Target, small nuclear ribonucleoprotein E from Platyhelminthes: MIRRAFSHITRIDFHSVYRVYQSKARVQIWLYEQTNLRIEGIIIGFDEYMNLVLGDACERHMKSGAKRPLGRILLKGETITLVQAC

Starting nanobody binder, numbered sequentially along its chain: QVQLVESGGGLVQAGGSLRLSCAASGFTFSSYITGWYRQAPGKQRELVAAITGRSNTQYADFVEGRFTISRGNAKNTVYLQMNSLSVEDTAVYYCATSRFFGPADQWDYWGQGTQVTVSS

Computed backbone of the complex, before any changes:
Amino acid sequence: MIRRAFSHITRIDFHSVYRVYQSKARVQIWLYEQTNLRIEGIIIGFDEYMNLVLGDACERHMKSGAKRPLGRILLKGETITLVQAC
Amino acid sequence: QVQLVESGGGLVQAGGSLRLSCAASGFTFSSYITGWYRQAPGKQRELVAAITGRSNTQYADFVEGRFTISRGNAKNTVYLQMNSLSVEDTAVYYCATSRFFGPADQWDYWGQGTQVTVSS
């Protein structure tokens, strides 16, 4: 069961991302206007615009459950709807 | 050439206050995250506080409301106001900046440090 790491506030802020980063938790990231694909990974860096550097990242395809490894990626904050701890 | 220079350290009695300054040259803080780290003898360097270009702040849990990070009007100086100091706060305090917040070894620029010594 995936536990929520953030409040129900629609915008991720620096404090919330810092707490998830500090926890070292693997997260699942919900993308803006995308229901079939989520990104999973560990937050290893971030900036004030909530752009995230993710380590051990992957795509998770929601219909099939398939996982496609991505390695280390930069995910633009403007594309992120929600971050959940796994 | 980017330079960070810390100042304001010194000797202070327990319960006292100090204000640290970090002056930047060669860039402005507005696009970077600025942090204060500290390192006591025999310990690893640890984050104390951070401030973004938009003035969002974050503090380590051990700060417990005693310290305040702030930005100067000219945006090339960052301050750490330290109140209610105790002997456990004795350390070298470093200013650092980075495009991304992350582990200490990944920060882009570091100052040389300023010593803070708290006597009982």

All structures and binding effects described here were predicted by computation, and none was measured.

## Round 1: position 101

The edit F to I at position 101, in CDR3, sent predicted affinity sharply down from the starting design. The ring had rested against target F14, Y18, Y21 and F46, with a backbone-to-backbone hydrogen bond to F46. The variant could not be placed reliably, so lost hydrophobic coverage was only a plausible cause.

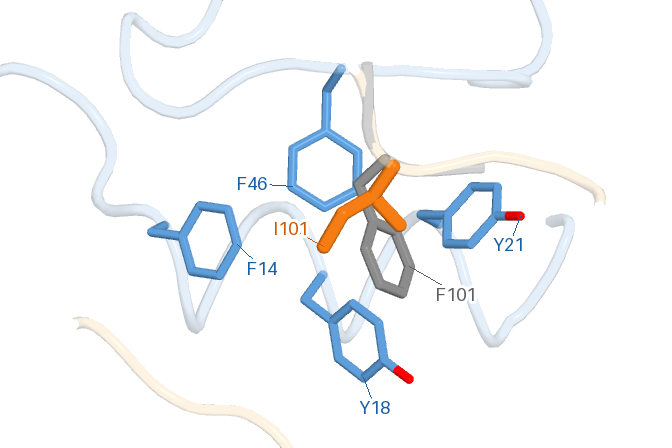
F to I at position 101, with the old side chain gray, the new one orange, and target F14, Y18, Y21 and F46 blue. Dashes in these pictures mark polar contacts in a single prediction; the discussion ignores those that don't recur across predictions.

## Round 2: position 54

With R to G at position 54, in CDR2, the binder was predicted to bind more avidly and became the current lead. Glycine gave up arginine's packing against target E48 and Y49 but kept the backbone hydrogen bond to E48. The backbone therefore seemed to be the useful part of this residue.

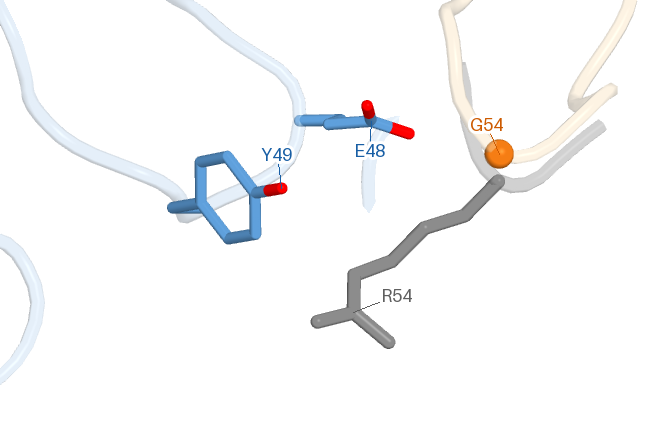
R to G at position 54, beside target E48 and Y49.

## Round 3: positions 54 and 100

Pairing G to I at position 54 with F to S at position 100 brought a steep predicted decline from the current lead. No reliable bound structure emerged. Serine removed the CDR3 ring that had covered target F46, D47, V53 and L74, while isoleucine may have strained CDR2. Either could have been responsible.

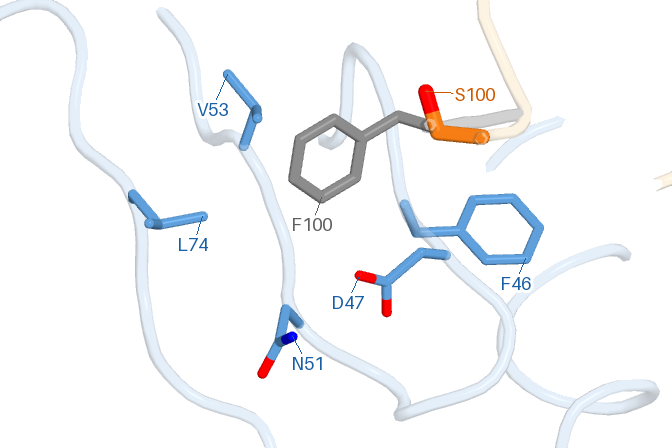
F to S at position 100, with target F46, D47, V53 and L74.

## Round 4: position 102

With G to Q at position 102 in place, the binder roughly matched the current lead in predicted affinity. This CDR3 glycine had only grazed target Y21 and I44. Glutamine gained a backbone hydrogen bond to Y21, but binder F101 lost contact with target F14, perhaps cancelling the benefit. The edit was set aside.

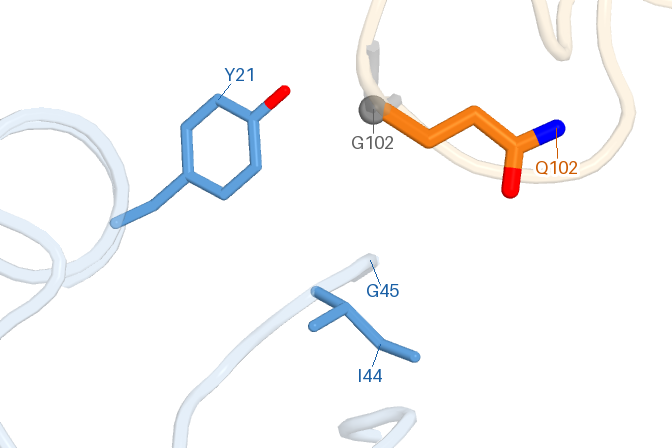
G to Q at position 102, near target Y21, I44 and G45.

## Round 5: position 58

The edit Q to I at position 58, in CDR2, sent predicted affinity up and joined G54 in the current lead. Isoleucine surrendered a hydrogen bond to target H15, kept contact with Y18 and added F14, although binder F101 lost its own F14 contact. A nonpolar side chain apparently suited these aromatic helix residues better than an amide.

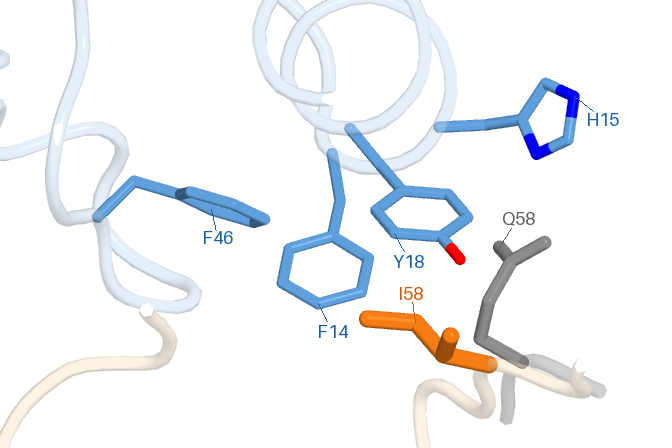
Q to I at position 58, with target F14, H15, Y18 and F46.

## Round 6: position 101

With F to I at position 101, now on the updated lead, the binder was expected to bind about as before, and the edit was not kept. Isoleucine held target F46 and its backbone bond while trading Y18 and Y21 for F14. Binder D61 gained a salt bridge to target R19, and binder G53 lost its backbone bond to target E48. The contrast with round 1 suggested that tolerance here depended on the CDR2 sequence.

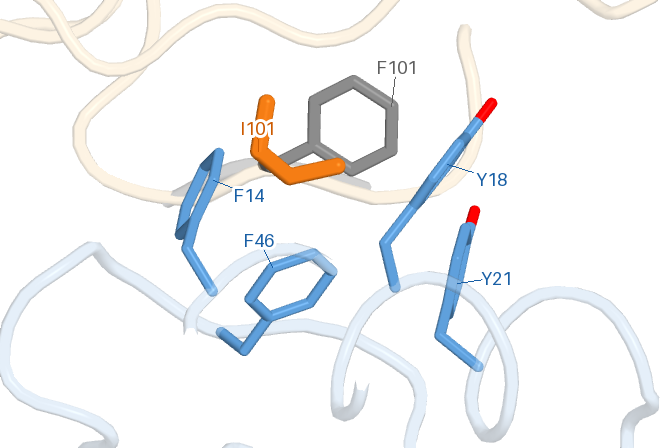
F to I at position 101, among target F14, Y18, Y21 and F46.

## Round 7: positions 99 and 103

Combining R to W at position 99 with P to A at position 103 gave a predicted decline from the current lead. Tryptophan replaced a salt bridge to target D47 with a glancing contact. Alanine exchanged proline's packing against target Y21 for a backbone hydrogen bond, and binder G53 lost its bond. Lost charge pairing or a looser CDR3 could each have contributed.

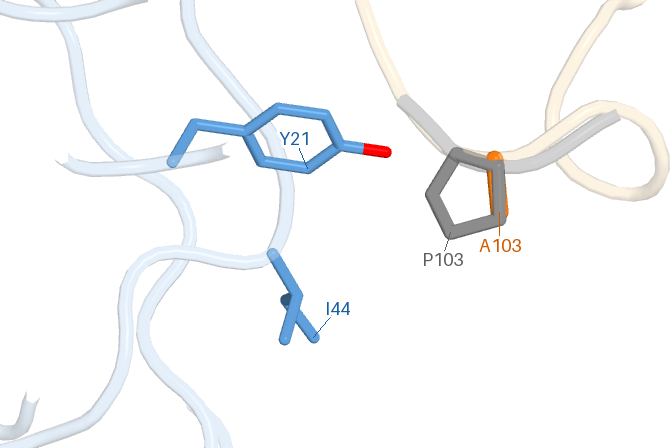
P to A at position 103, near target Y21 and I44.

## Round 8: positions 33 and 102

With I to E at position 33 and G to R at position 102, the binder was predicted to fall far short of the current lead. Both positions stayed marginal to the interface, and the shifts at binder D61 and G53 repeated those tolerated in round 6. The contacts explained little, though the new CDR1 glutamate may have been repelled by target D47 and E48.

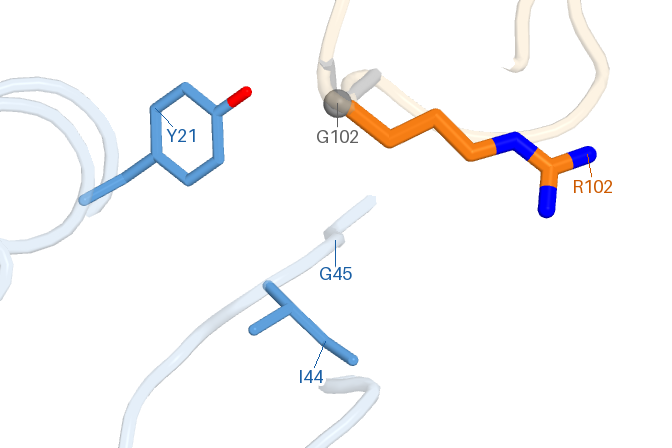
G to R at position 102, near target Y21, I44 and G45.

## Round 9: positions 56 and 100

The edits N to W at position 56 and F to Y at position 100 left predicted affinity flat and were not kept. Tryptophan, in CDR2, retained target F14 and added H15. Tyrosine preserved the old ring's contacts and added target G45, while binder G53 lost its bond. Larger aromatics apparently fitted without net benefit.

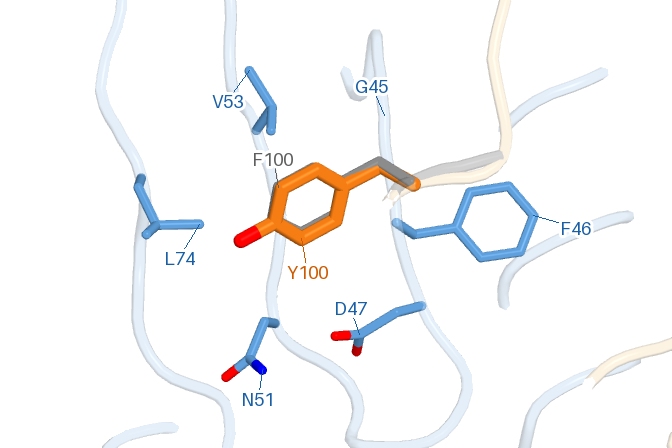
F to Y at position 100, with target G45, F46, D47, V53 and L74.

## Round 10: position 33

With I to H at position 33, the binder was predicted to bind far less avidly. Isoleucine had only brushed target F46 and D47, whereas histidine pressed against D47. Binder G53 lost its bond, but that had also happened in neutral rounds, so a poorly accommodated polar ring seemed the likelier cause.

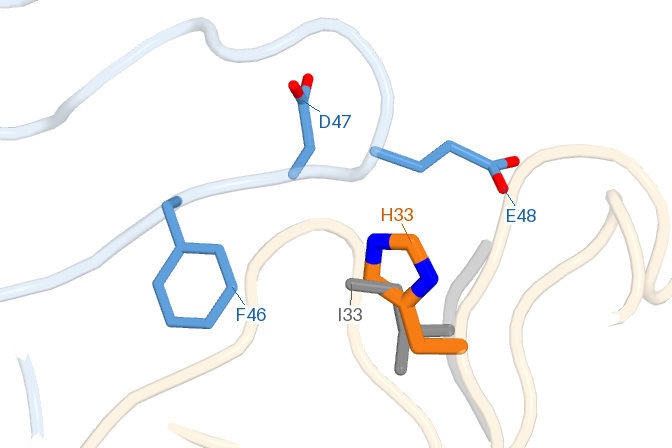
I to H at position 33, beside target F46, D47 and E48.

## Round 11: positions 52 and 99

Together, T to H at position 52 and R to N at position 99 produced a large predicted decline, with no dependable model of the complex. The CDR2 threonine had touched target F14 and hydrogen-bonded to E48, and the arginine had paired with target D47. Crowding by histidine and loss of the positive charge were both possible causes.

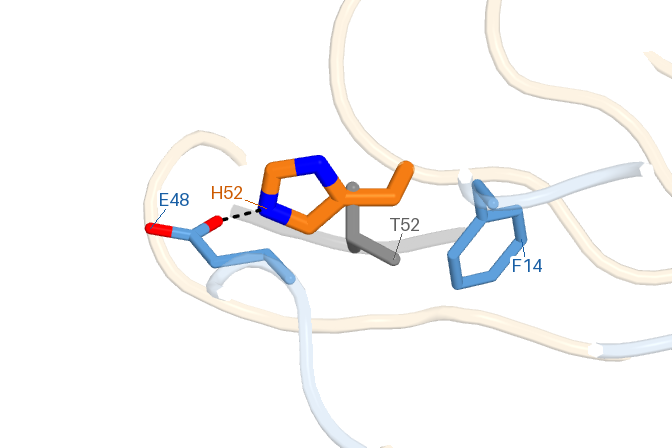
T to H at position 52, with target F14 and E48.

## Round 12: positions 52 and 58

With T to S at position 52 and I to Q at position 58, the binder trailed the current lead by a wide predicted margin. Serine kept the bond to target E48 but lost F14, which binder I33 now reached. Glutamine still touched target F14 and Y18 and regained its H15 bond. Undoing round 5 probably hurt, and losing threonine's methyl group may have added to the cost.

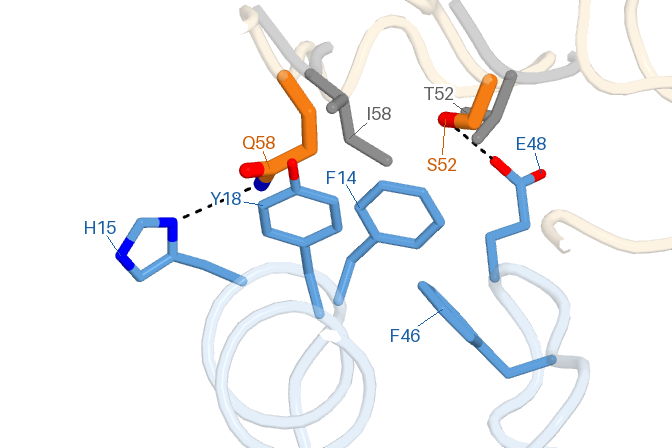
T to S at position 52 and I to Q at position 58, with target F14, H15, Y18 and E48.

## Round 13: position 56

The edit N to R at position 56 left predicted affinity level and was not kept. Both side chains lay against target F14. Binder I58 gained contact with target F46 and binder D61 paired with target R19, while binder G53 lost its bond, with no evident net effect.

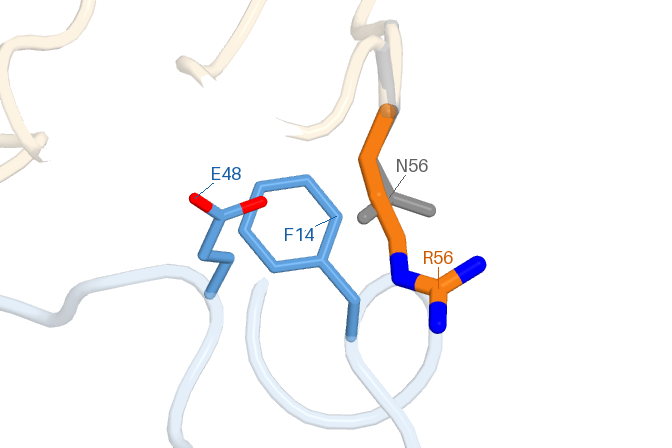
N to R at position 56, beside target F14 and E48.

## Round 14: position 58

With I to K at position 58, the binder was expected to bind much more weakly. Lysine kept target Y18 but lost F14, and binder G53 again lost its bond. As with glutamine, the result suggested that this aromatic patch preferred a nonpolar partner.

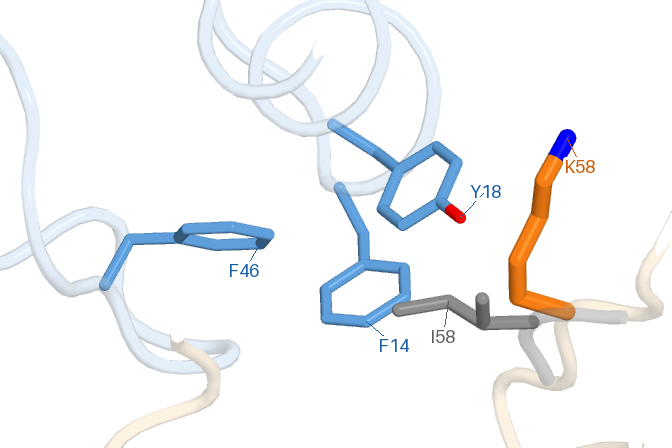
I to K at position 58, with target F14, Y18 and F46.

## Round 15: positions 33 and 101

Pairing I to F at position 33 with F to G at position 101 brought a predicted decline from the current lead. The new ring reached target F14, F46 and D47. Glycine kept the backbone bond to target F46 but shed the packing against Y18, Y21 and F46, and binder G53 lost its bond. The missing side chain was a plausible cause, though neither edit was isolated.

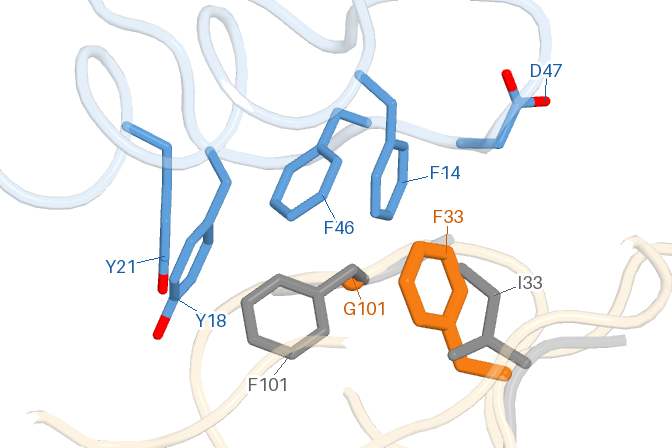
I to F at position 33 and F to G at position 101, with target F14, Y18, Y21, F46 and D47.

## Round 16: position 52

With T to N at position 52 in place, the binder was predicted to match the current lead, which stayed unchanged. Asparagine still lay against target F14 and E48, but both it and binder G54 lacked the earlier hydrogen bonds to E48. New contacts may have compensated: binder S31 bonded to target Y49, and binder I33 met target F14 and D47.

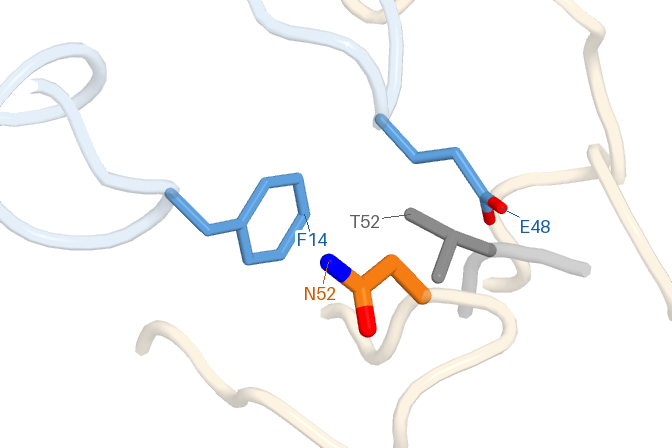
T to N at position 52, with target F14 and E48.

## Round 17: positions 101 and 102

The edits F to I at position 101 and G to Q at position 102 sent predicted affinity up, and both entered the current lead. Isoleucine preserved the contacts with target Y18, Y21 and F46, including the backbone bond. Glutamine only skimmed target Y21, I44 and G45. Each edit had been neutral alone in rounds 4 and 6, so the pair may have shaped CDR3 jointly, but the contacts did not explain the gain.

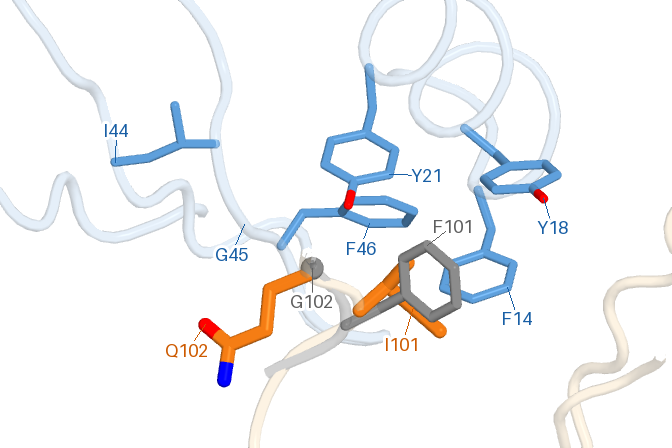
F to I at position 101 and G to Q at position 102, with target Y18, Y21, I44, G45 and F46.

## Round 18: position 56

With N to R at position 56 on the new lead, the binder was predicted to bind much as before. Arginine retained target F14 but lost asparagine's hydrogen bond to target E48, suggesting that this bond was dispensable. Asparagine stayed.

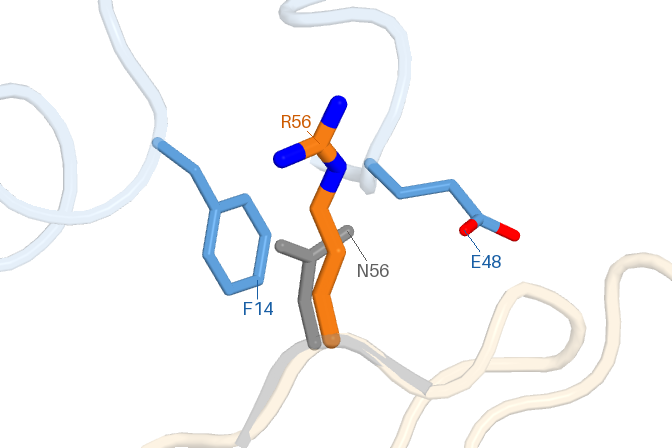
N to R at position 56, near target F14 and E48.

## Round 19: position 31

The edit S to E at position 31, in CDR1, showed no clear predicted departure from the current lead and was not kept. Neither residue made a lasting target contact, which probably explained why the added charge was tolerated.

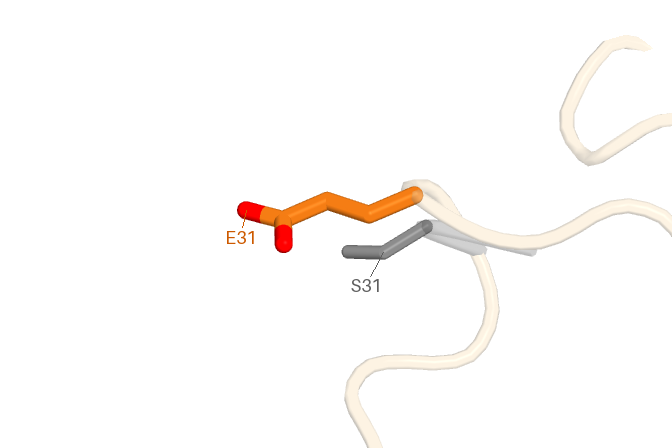
S to E at position 31, with no target residue close enough to be drawn.

## Final design

The best design came from round 17 and carried G54, I58, I101 and Q102. It was predicted to bind far better than the starting design, with a confidently modelled interface.

Final sequence: QVQLVESGGGLVQAGGSLRLSCAASGFTFSSYITGWYRQAPGKQRELVAAITGGSNTIYADFVEGRFTISRGNAKNTVYLQMNSLSVEDTAVYYCATSRFIQPADQWDYWGQGTQVTVSS

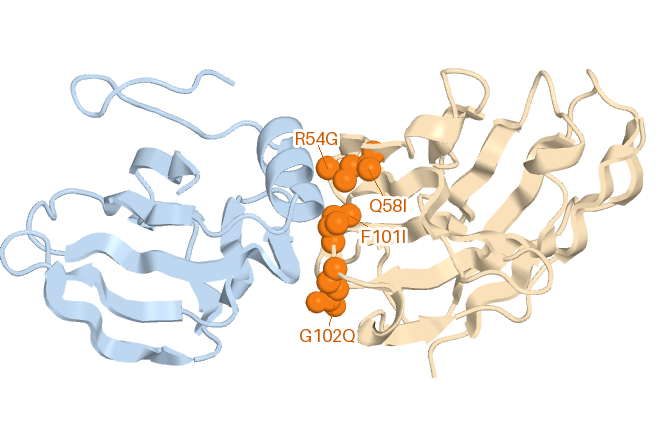
The final complex, with the target pale blue, the binder pale orange and side chains that differ from the start as orange spheres.

## What the target wanted

The predictions favored nonpolar coverage of the target's aromatic helix face and neighboring strands. Binder I58 covered target F14 and Y18, binder I101 covered target Y18, Y21 and F46 while bonding to the F46 backbone, and binder P103 met target Y21. Position 100 appeared to need an aromatic ring over target F46, D47, V53 and L74. Isoleucine at 101 improved on phenylalanine only alongside Q102.

Around target E48, the predictions favored glycine at binder position 54 and threonine or asparagine at 52, both of which also reached target F14. Position 56 accepted larger side chains without gain.

They disfavored glutamine or lysine at 58 and histidine at 33. Paired edits also cast suspicion, less directly, on glutamate at 33, histidine or serine at 52, very small residues at 100 or 101, and removal of binder R99 opposite target D47.